Client: How does a binder grip a site where exposed loops and hydrophobic side chains lie among acidic residues? My target is flavodoxin from Eremococcus coleocola.

Target sequence: MHKALIIYSSLTGNTAQIADILADELEDRQIDVIILDAMEADPVDLLEYDIICIGSYTFGNDAEIPDEMLDYYEEIATMDLSGKPFGVFGSGDDYYPKFATVVDDFEAQLIKSGAIKVAPGVKTNIAPDTEEELEAIQTLAQALADYFK

Starting minibinder, 93 residues: SELTEEEREEKRQRRRERQVAYILKELNRKFAKVMAESGNEELKERALELYRAIRELAISADDPEVFERMVEKFYEFVSLYLQFRREQKAAQQ

Predicted complex (target, then binder):
Amino acid sequence: MHKALIIYSSLTGNTAQIADILADELEDRQIDVIILDAMEADPVDLLEYDIICIGSYTFGNDAEIPDEMLDYYEEIATMDLSGKPFGVFGSGDDYYPKFATVVDDFEAQLIKSGAIKVAPGVKTNIAPDTEEELEAIQTLAQALADYFK
Amino acid sequence: SELTEEEREEKRQRRRERQVAYILKELNRKFAKVMAESGNEELKERALELYRAIRELAISADDPEVFERMVEKFYEFVSLYLQFRREQKAAQQ
């Protein structure tokens, strides 16, 4: 059975909710999932898993990488994560000019590391509560699971 | 179908209630860890100060302006928790 690590940071619970749904979808597809708060894990933990997922919120006009995610952002690009399919996800707020762009920032770092993009990153407006948003999580989980078939 | 303004406000209020509950759950868990495991008394004093402020704001967080101040204070607490974790890792050598 393949194993996945989901590392995430969430300020008001929206990104955490995405992580929980993604984990449930992956477990339904026979994948062992560990979810870790980014401040309880380290970037090197990603090396020990078959499937890797990064969740980070985007907040404010400038869409800066959250402080607690900076080590992940900087270190992932220098790691060798070849052969690992990845997912990226996060909530944003379409009130702000830059919608959920931290998801794109982490996608770029994971690609630099040699990890494999299998589906679009999942962006939600606040909570994951529309049919389109929930389907995007399912699509990501399916693509991650299918990589090993 | 379009929501009325009343229905939109009710949806926003339910979201705030869930967000407040999340913040309090995370605050309680992380605060307990800081107080049990940190040897930095200045950090622990600041954590207690933020803990009290966040819990006080939570009482009236149905008001959107109070909620926004609660989120800002919790962001400060998250930054302090990051400092705690960095100190804890450095002490492990």
């Amino acid at each position: 059975m393949h194993k996945a690590l989901i590392i995430y940071s969430s300020l008001t619970g929206n990104t955490a909710q995405i992580a929980d749904i993604l984990a449930d979808e992956l477990e339904d597809r026979q994948i062992d999932v560990i979810i870790l708060d980014a401040m309880e894990a380290d970037p090197v933990d990603l090396l020990e898993y078959d499937i890797i997922c990064i969740g980070s919120y985007t907040f404010g006009n400038d869409a800066e990488i959250p402080d607690e995610m900076l080590d992940y952002y900087e270190e992932i690009a220098t790691m060798d994560l070849s052969g690992k399919p990845f997912g990226v996800f996060g909530s944003g707020d379409d009130y702000y000019p830059k919608f959920a762009t931290v998801v794109d920032d982490f996608e770029a770092q994971l690609i630099k590391s040699g990890a494999i993009k299998v589906a679009p990153g999942v962006k939600t407006n606040i909570a994951p509560d529309t049919e389109e948003e929930l389907e995007a999580i399912q699509t990501l989980a399916q693509a991650l699971a299918d990589y090993f078939k | 179908s379009e929501l009325t303004e009343e229905e939109r406000e009710e949806k926003r209020q339910r979201r705030r209630e869930r967000q407040v509950a999340y913040i309090l759950k995370e605050l309680n868990r992380k605060f307990a860890k800081v107080m049990a495991e940190s040897g930095n008394e200045e950090l622990k004093e600041r954590a207690l100060e933020l803990y009290r402020a966040i819990r006080e704001l939570a009482i009236s967080a149905d008001d959107p302006e109070v909620f926004e101040r609660m989120v800002e204070k919790f962001y400060e607490f998250v930054s302090l928790y990051l400092q705690f974790r960095r100190e804890q890792k450095a002490a492990q050598q």

Consultant: It has to cover nonpolar surface while accommodating the nearby charges. Initially, binder helices 1 and 3 meet the target's S10 to G13 loop and M39, while basic side chains pair with target D37, E40, D42 and D129. All the complexes here are computed models, and every outcome is a prediction rather than a measurement.

Client: What happens with Y to Q at position 22 and Y to T at position 81?

Consultant: Predicted binding is greatly reduced. Binder Y22, in helix 1, lies against target S10 to G13 and A16, while Y81, in helix 3, touches target M39 and hydrogen-bonds to E40. Smaller polar residues may cover these surfaces poorly, but the mutant cannot be placed reliably.

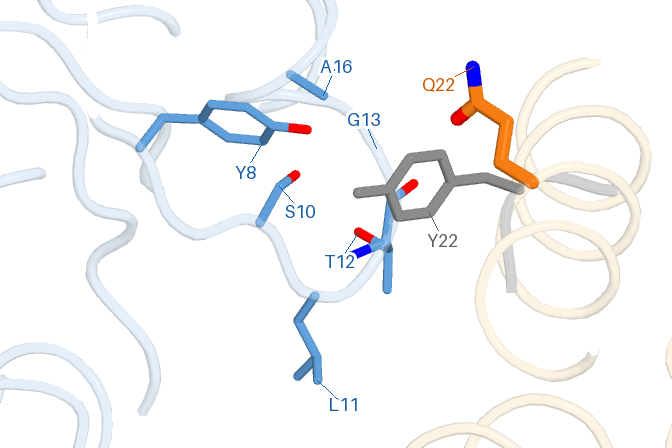
Y to Q at position 22, overlaid on the earlier pose near target S10 to G13, with the old side chain gray, the new orange and target residues blue. Throughout, dashed lines are the polar contacts of just the one model drawn; only those that persist from model to model count as bonds in the text.

Client: And K to G at position 30 with Y to F at position 81?

Consultant: This mutant scores far below the start in silico, with no dependable binding arrangement. It removes the groups that bond to target D37 and E40, and glycine may loosen helix 1. I cannot separate those effects.

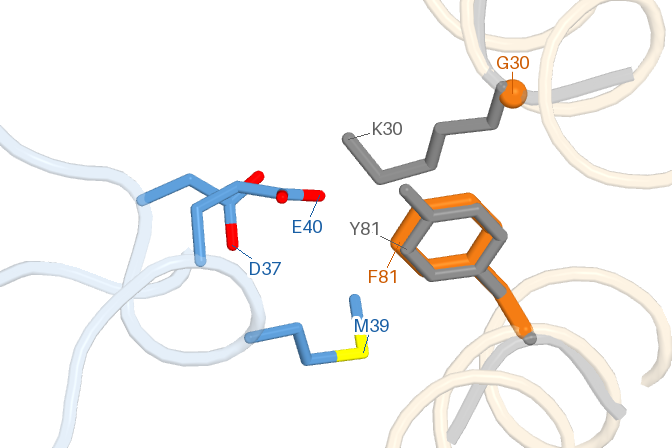
Y to F at position 81 and K to G at position 30, overlaid on the earlier pose near target D37, M39 and E40.

Client: What about S to K at position 79 and L to A at position 80?

Consultant: Predicted binding is improved, and both enter the working design. In helix 3, serine only grazes target D67, whereas the longer, positive lysine forms a salt bridge. That may help, though position 80, without lasting target contact before or after, could contribute indirectly.

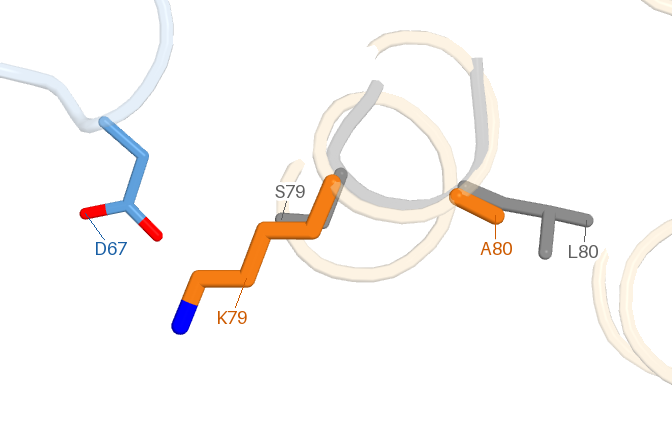
S to K at position 79 and L to A at position 80, with target D67.

Client: F to M at position 74 and Y to H at position 75?

Consultant: Predicted binding is essentially unchanged, so neither is kept. Both positions still touch target L11. Histidine adds target Y57 and F59, while binder V71 leaves L11, perhaps an even trade.

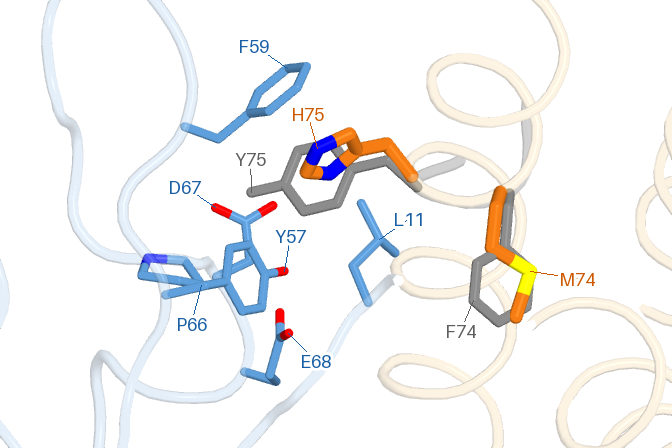
Y to H at position 75 and F to M at position 74, near target L11, Y57 and F59.

Client: Y to R at position 81 and K to L at position 89?

Consultant: The modelled interface deteriorates sharply. Arginine still touches target M39 but lacks tyrosine's hydrogen bond to E40, and leucine gives up lysine's bonds to target A41 and D42. Target E40 also switches salt-bridge partners, from binder R85 to R29. Losing the ring at 81 may matter, but that change is not isolated.

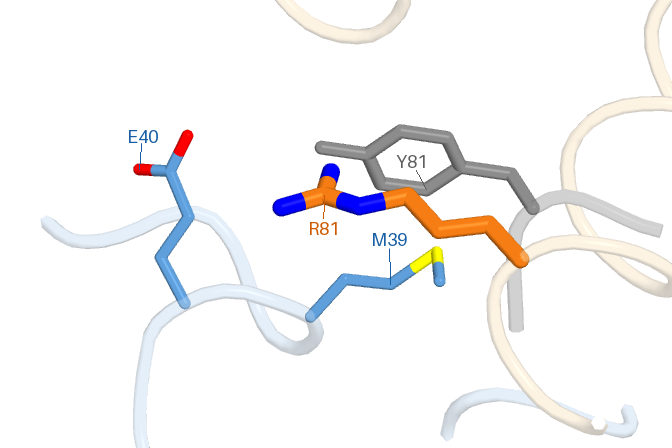
Y to R at position 81, beside target M39 and E40.

Client: How about R to F at position 15 and K to D at position 30?

Consultant: The mutant scores about level in silico and is set aside. Helix 1 loses salt bridges to target D129 and D37, but phenylalanine rests against target I126, A127 and D129. Either packing compensates or those bridges contribute little.

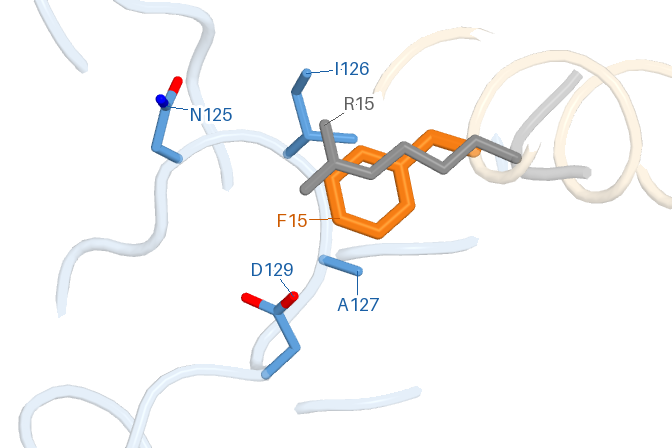
R to F at position 15, near target I126, A127 and D129.

Client: R to L at position 8 and V to F at position 78?

Consultant: This pair is predicted to stabilize the complex, and both are carried forward. Valine reaches only target M39, whereas phenylalanine spans S10, L11, M39 and E68. Position 8 has no persistent contact either way, so the likelier explanation is that the ring fills space between helix 3 and the target.

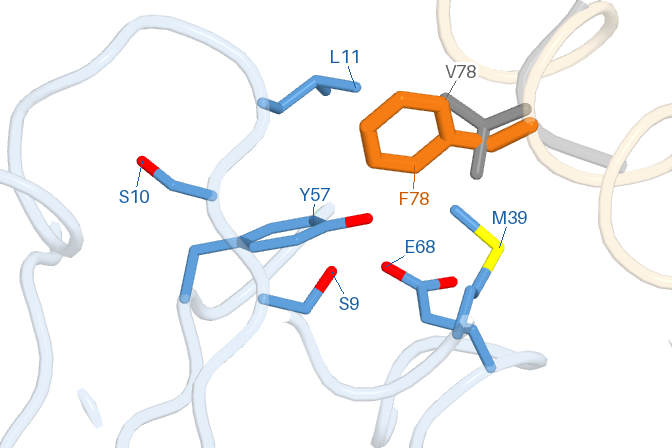
V to F at position 78, among target S10, L11, M39 and E68.

Client: E to D at position 26 and R to K at position 86?

Consultant: Predicted binding is much reduced, and the binder sits differently. Lysine loses arginine's salt bridge to target D71. Position 26, formerly near target D37, now touches A16 and hydrogen-bonds to Y8 but faces another target acid, D20. Both charges are conserved, which suggests that reach and shape matter.

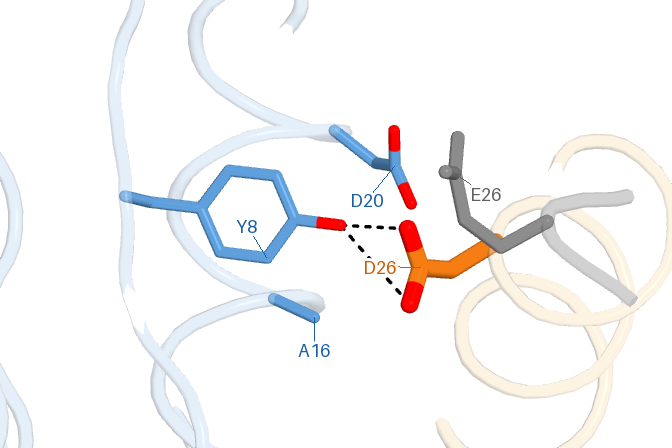
E to D at position 26 near target Y8, A16 and D20, with the old binder overlaid on the new pose.

Client: Y to R at position 22 and L to Q at position 82?

Consultant: The mutant underperforms badly in silico, and its placement is uncertain. Binder Y22 covers the target loop around L11, and binder L82 meets target M39, D67 and E68. Flexible, charged arginine may be a poor replacement for a flat ring, though either substitution could contribute.

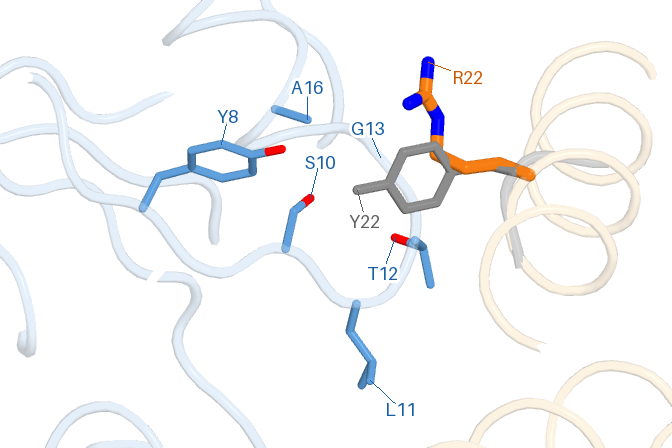
Y to R at position 22, overlaid on the earlier pose near target S10 to G13.

Client: R to V at position 15 and K to I at position 89?

Consultant: Predicted binding is about unchanged, and the working design stays. Valine loses the bridge to target D129 and only brushes I126, while isoleucine releases target A41 and D42. These outlying charge pairs appear dispensable here.

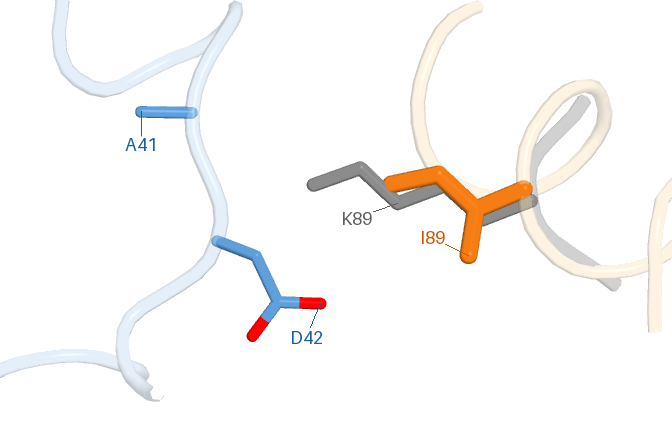
K to I at position 89, with target A41 and D42.

Client: What of R to A at position 15 and F to Y at position 78?

Consultant: The modelled interface holds roughly steady, and neither is adopted. Alanine lets go of target I126 and D129. Tyrosine keeps target S10, L11 and M39, exchanging the E68 contact for a hydrogen bond to the S10 backbone. Either ring seems to fit.

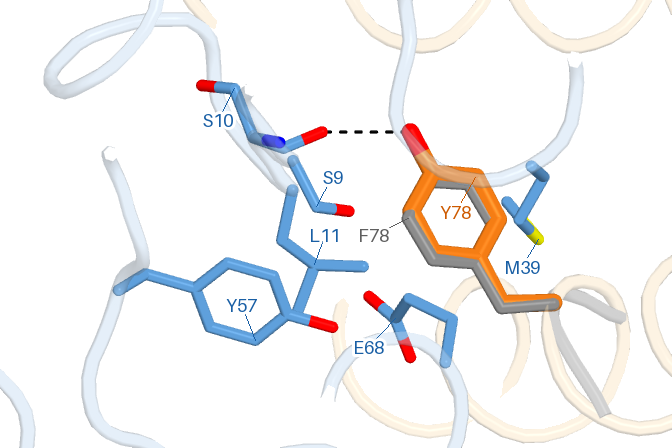
F to Y at position 78, among target S10, L11, M39 and E68.

Client: Y to F at position 81 together with L to Q at position 82?

Consultant: They roughly tie with the working design in silico and are not retained. Phenylalanine still contacts target M39 and E40 without the hydrogen bond. Glutamine keeps leucine's partners and bonds to the backbone of target D67. This points toward binder G30 and R22 as the liabilities in the earlier pairings, although the G30 mutant has a different background.

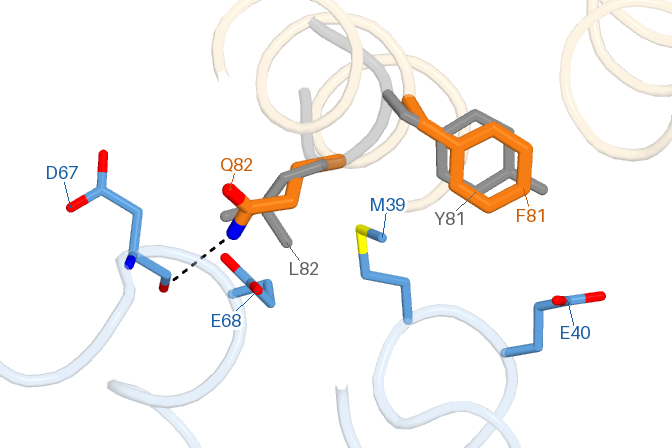
L to Q at position 82 and Y to F at position 81, near target M39, E40, D67 and E68.

Client: Y to M at position 22 and R to Q at position 85?

Consultant: These are predicted to destabilize the complex severely, leaving no trustworthy placement. Methionine may not match tyrosine's broad coverage of target S10 to G13. Binder R85 holds the backbone of target M39 and pairs with E40, and neutral glutamine cannot form that salt bridge. Either loss could matter.

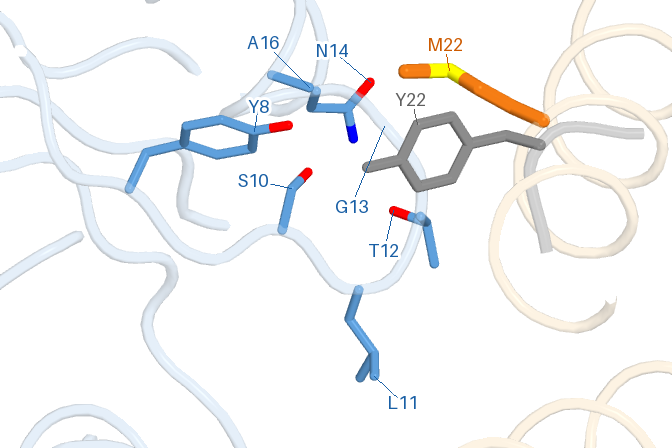
Y to M at position 22, overlaid on the earlier pose near target S10 to N14.

Client: E to M at position 72 and K to N at position 79?

Consultant: Predicted binding stays much the same, so both are left out. Methionine settles against target F59, which glutamate only skims. Asparagine hydrogen-bonds to target D67, with which lysine has little contact in the current model. Binder Y75 loses target Y57, possibly offsetting these gains.

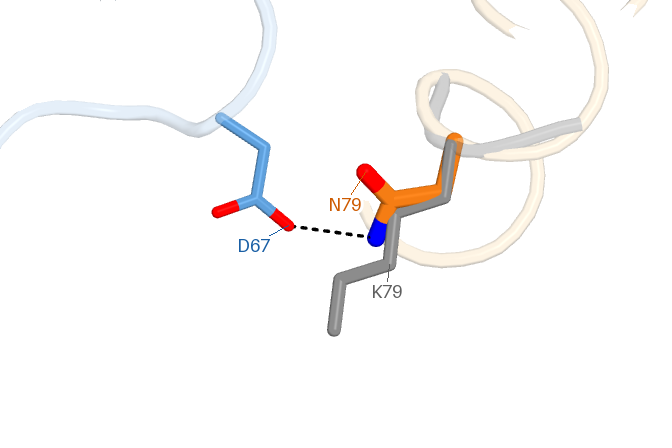
K to N at position 79, beside target D67.

Client: R to N at position 18 and Q to M at position 19?

Consultant: This mutant outperforms the working design in silico and replaces it. Methionine gives up glutamine's hydrogen bond to target T12 but lies against both T12 and I126, plausibly a good nonpolar match. Position 18 makes no lasting contact either way. Binder K11 and Y75 also gain bonds to target D129 and D67, respectively, so the cause may be shared.

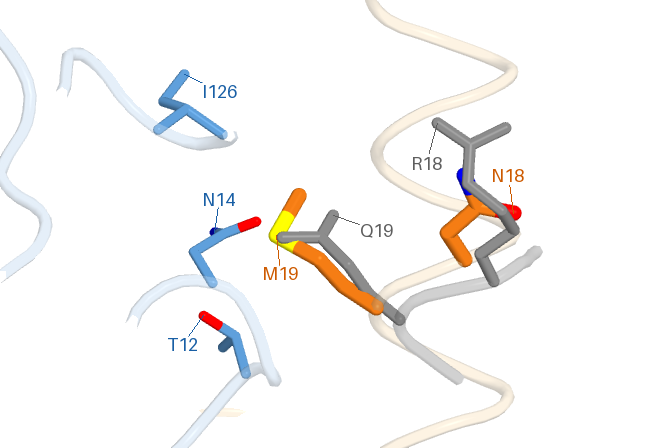
Q to M at position 19 and R to N at position 18, with target T12, N14 and I126.

Client: M to L at position 19 and R to F at position 29?

Consultant: Predicted binding is drastically reduced, with no reliable arrangement to inspect. Branched leucine may not span target T12 and I126 as methionine does, and phenylalanine cannot keep arginine's salt bridge to target D37. Their shares are unresolved.

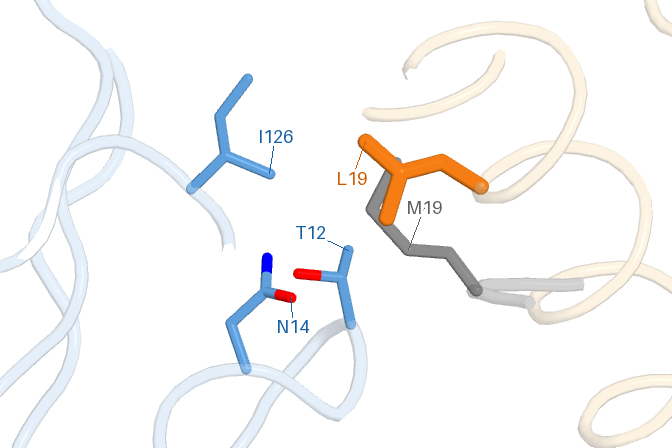
M to L at position 19, overlaid on the earlier pose near target T12, N14 and I126.

Client: K to E at position 11 and F to Y at position 74?

Consultant: The modelled interface deteriorates. Glutamate puts a negative charge beside target D129, where lysine forms a salt bridge, so repulsion is a plausible cause. Tyrosine retains the contact with target L11, although its hydroxyl might suit that nonpolar neighbor poorly.

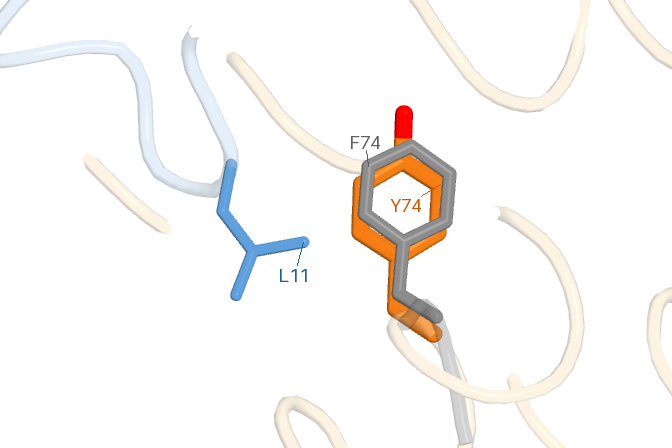
F to Y at position 74, beside target L11.

Client: Which design comes out best overall?

Consultant: The one combining binder L8, N18, M19, F78, K79 and A80. It scores far above the start in silico, with a confidently modelled interface.

Final sequence: SELTEEELEEKRQRRRENMVAYILKELNRKFAKVMAESGNEELKERALELYRAIRELAISADDPEVFERMVEKFYEFFKAYLQFRREQKAAQQ

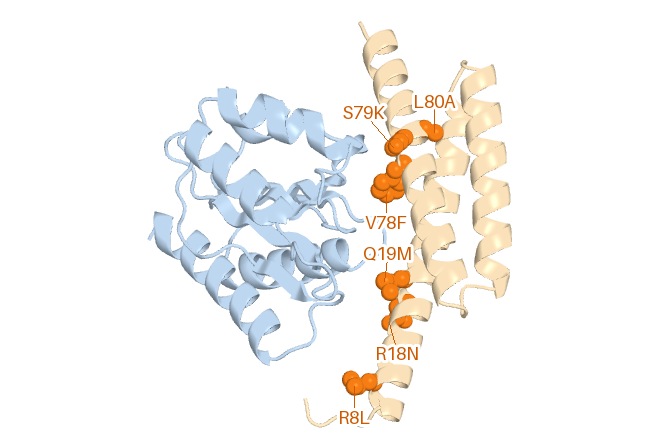
The final complex, with the target pale blue, the binder pale orange and side chains differing from the start as orange spheres.

Client: So what does this target want from a binder?

Consultant: The predictions favor broad packing over target S10 to G13 and M39. On the binder, that means tyrosine at 22, phenylalanine or tyrosine at 78 and 81, and methionine at 19 reaching toward target I126. Binder positions 71, 74 and 75 surround target L11, and position 82 accommodates leucine or glutamine.

Around that core, they favor basic binder residues facing the target's acids, as at 11, 29, 85 and 86, although the charges at 15, 30 and 89 appear replaceable. They argue against removing the rings at 22 or 81, putting glycine within helix 1, placing an acid at 11, or assuming that an equal charge means an equal fit. Because the substitutions come in pairs, these individual preferences remain inferences.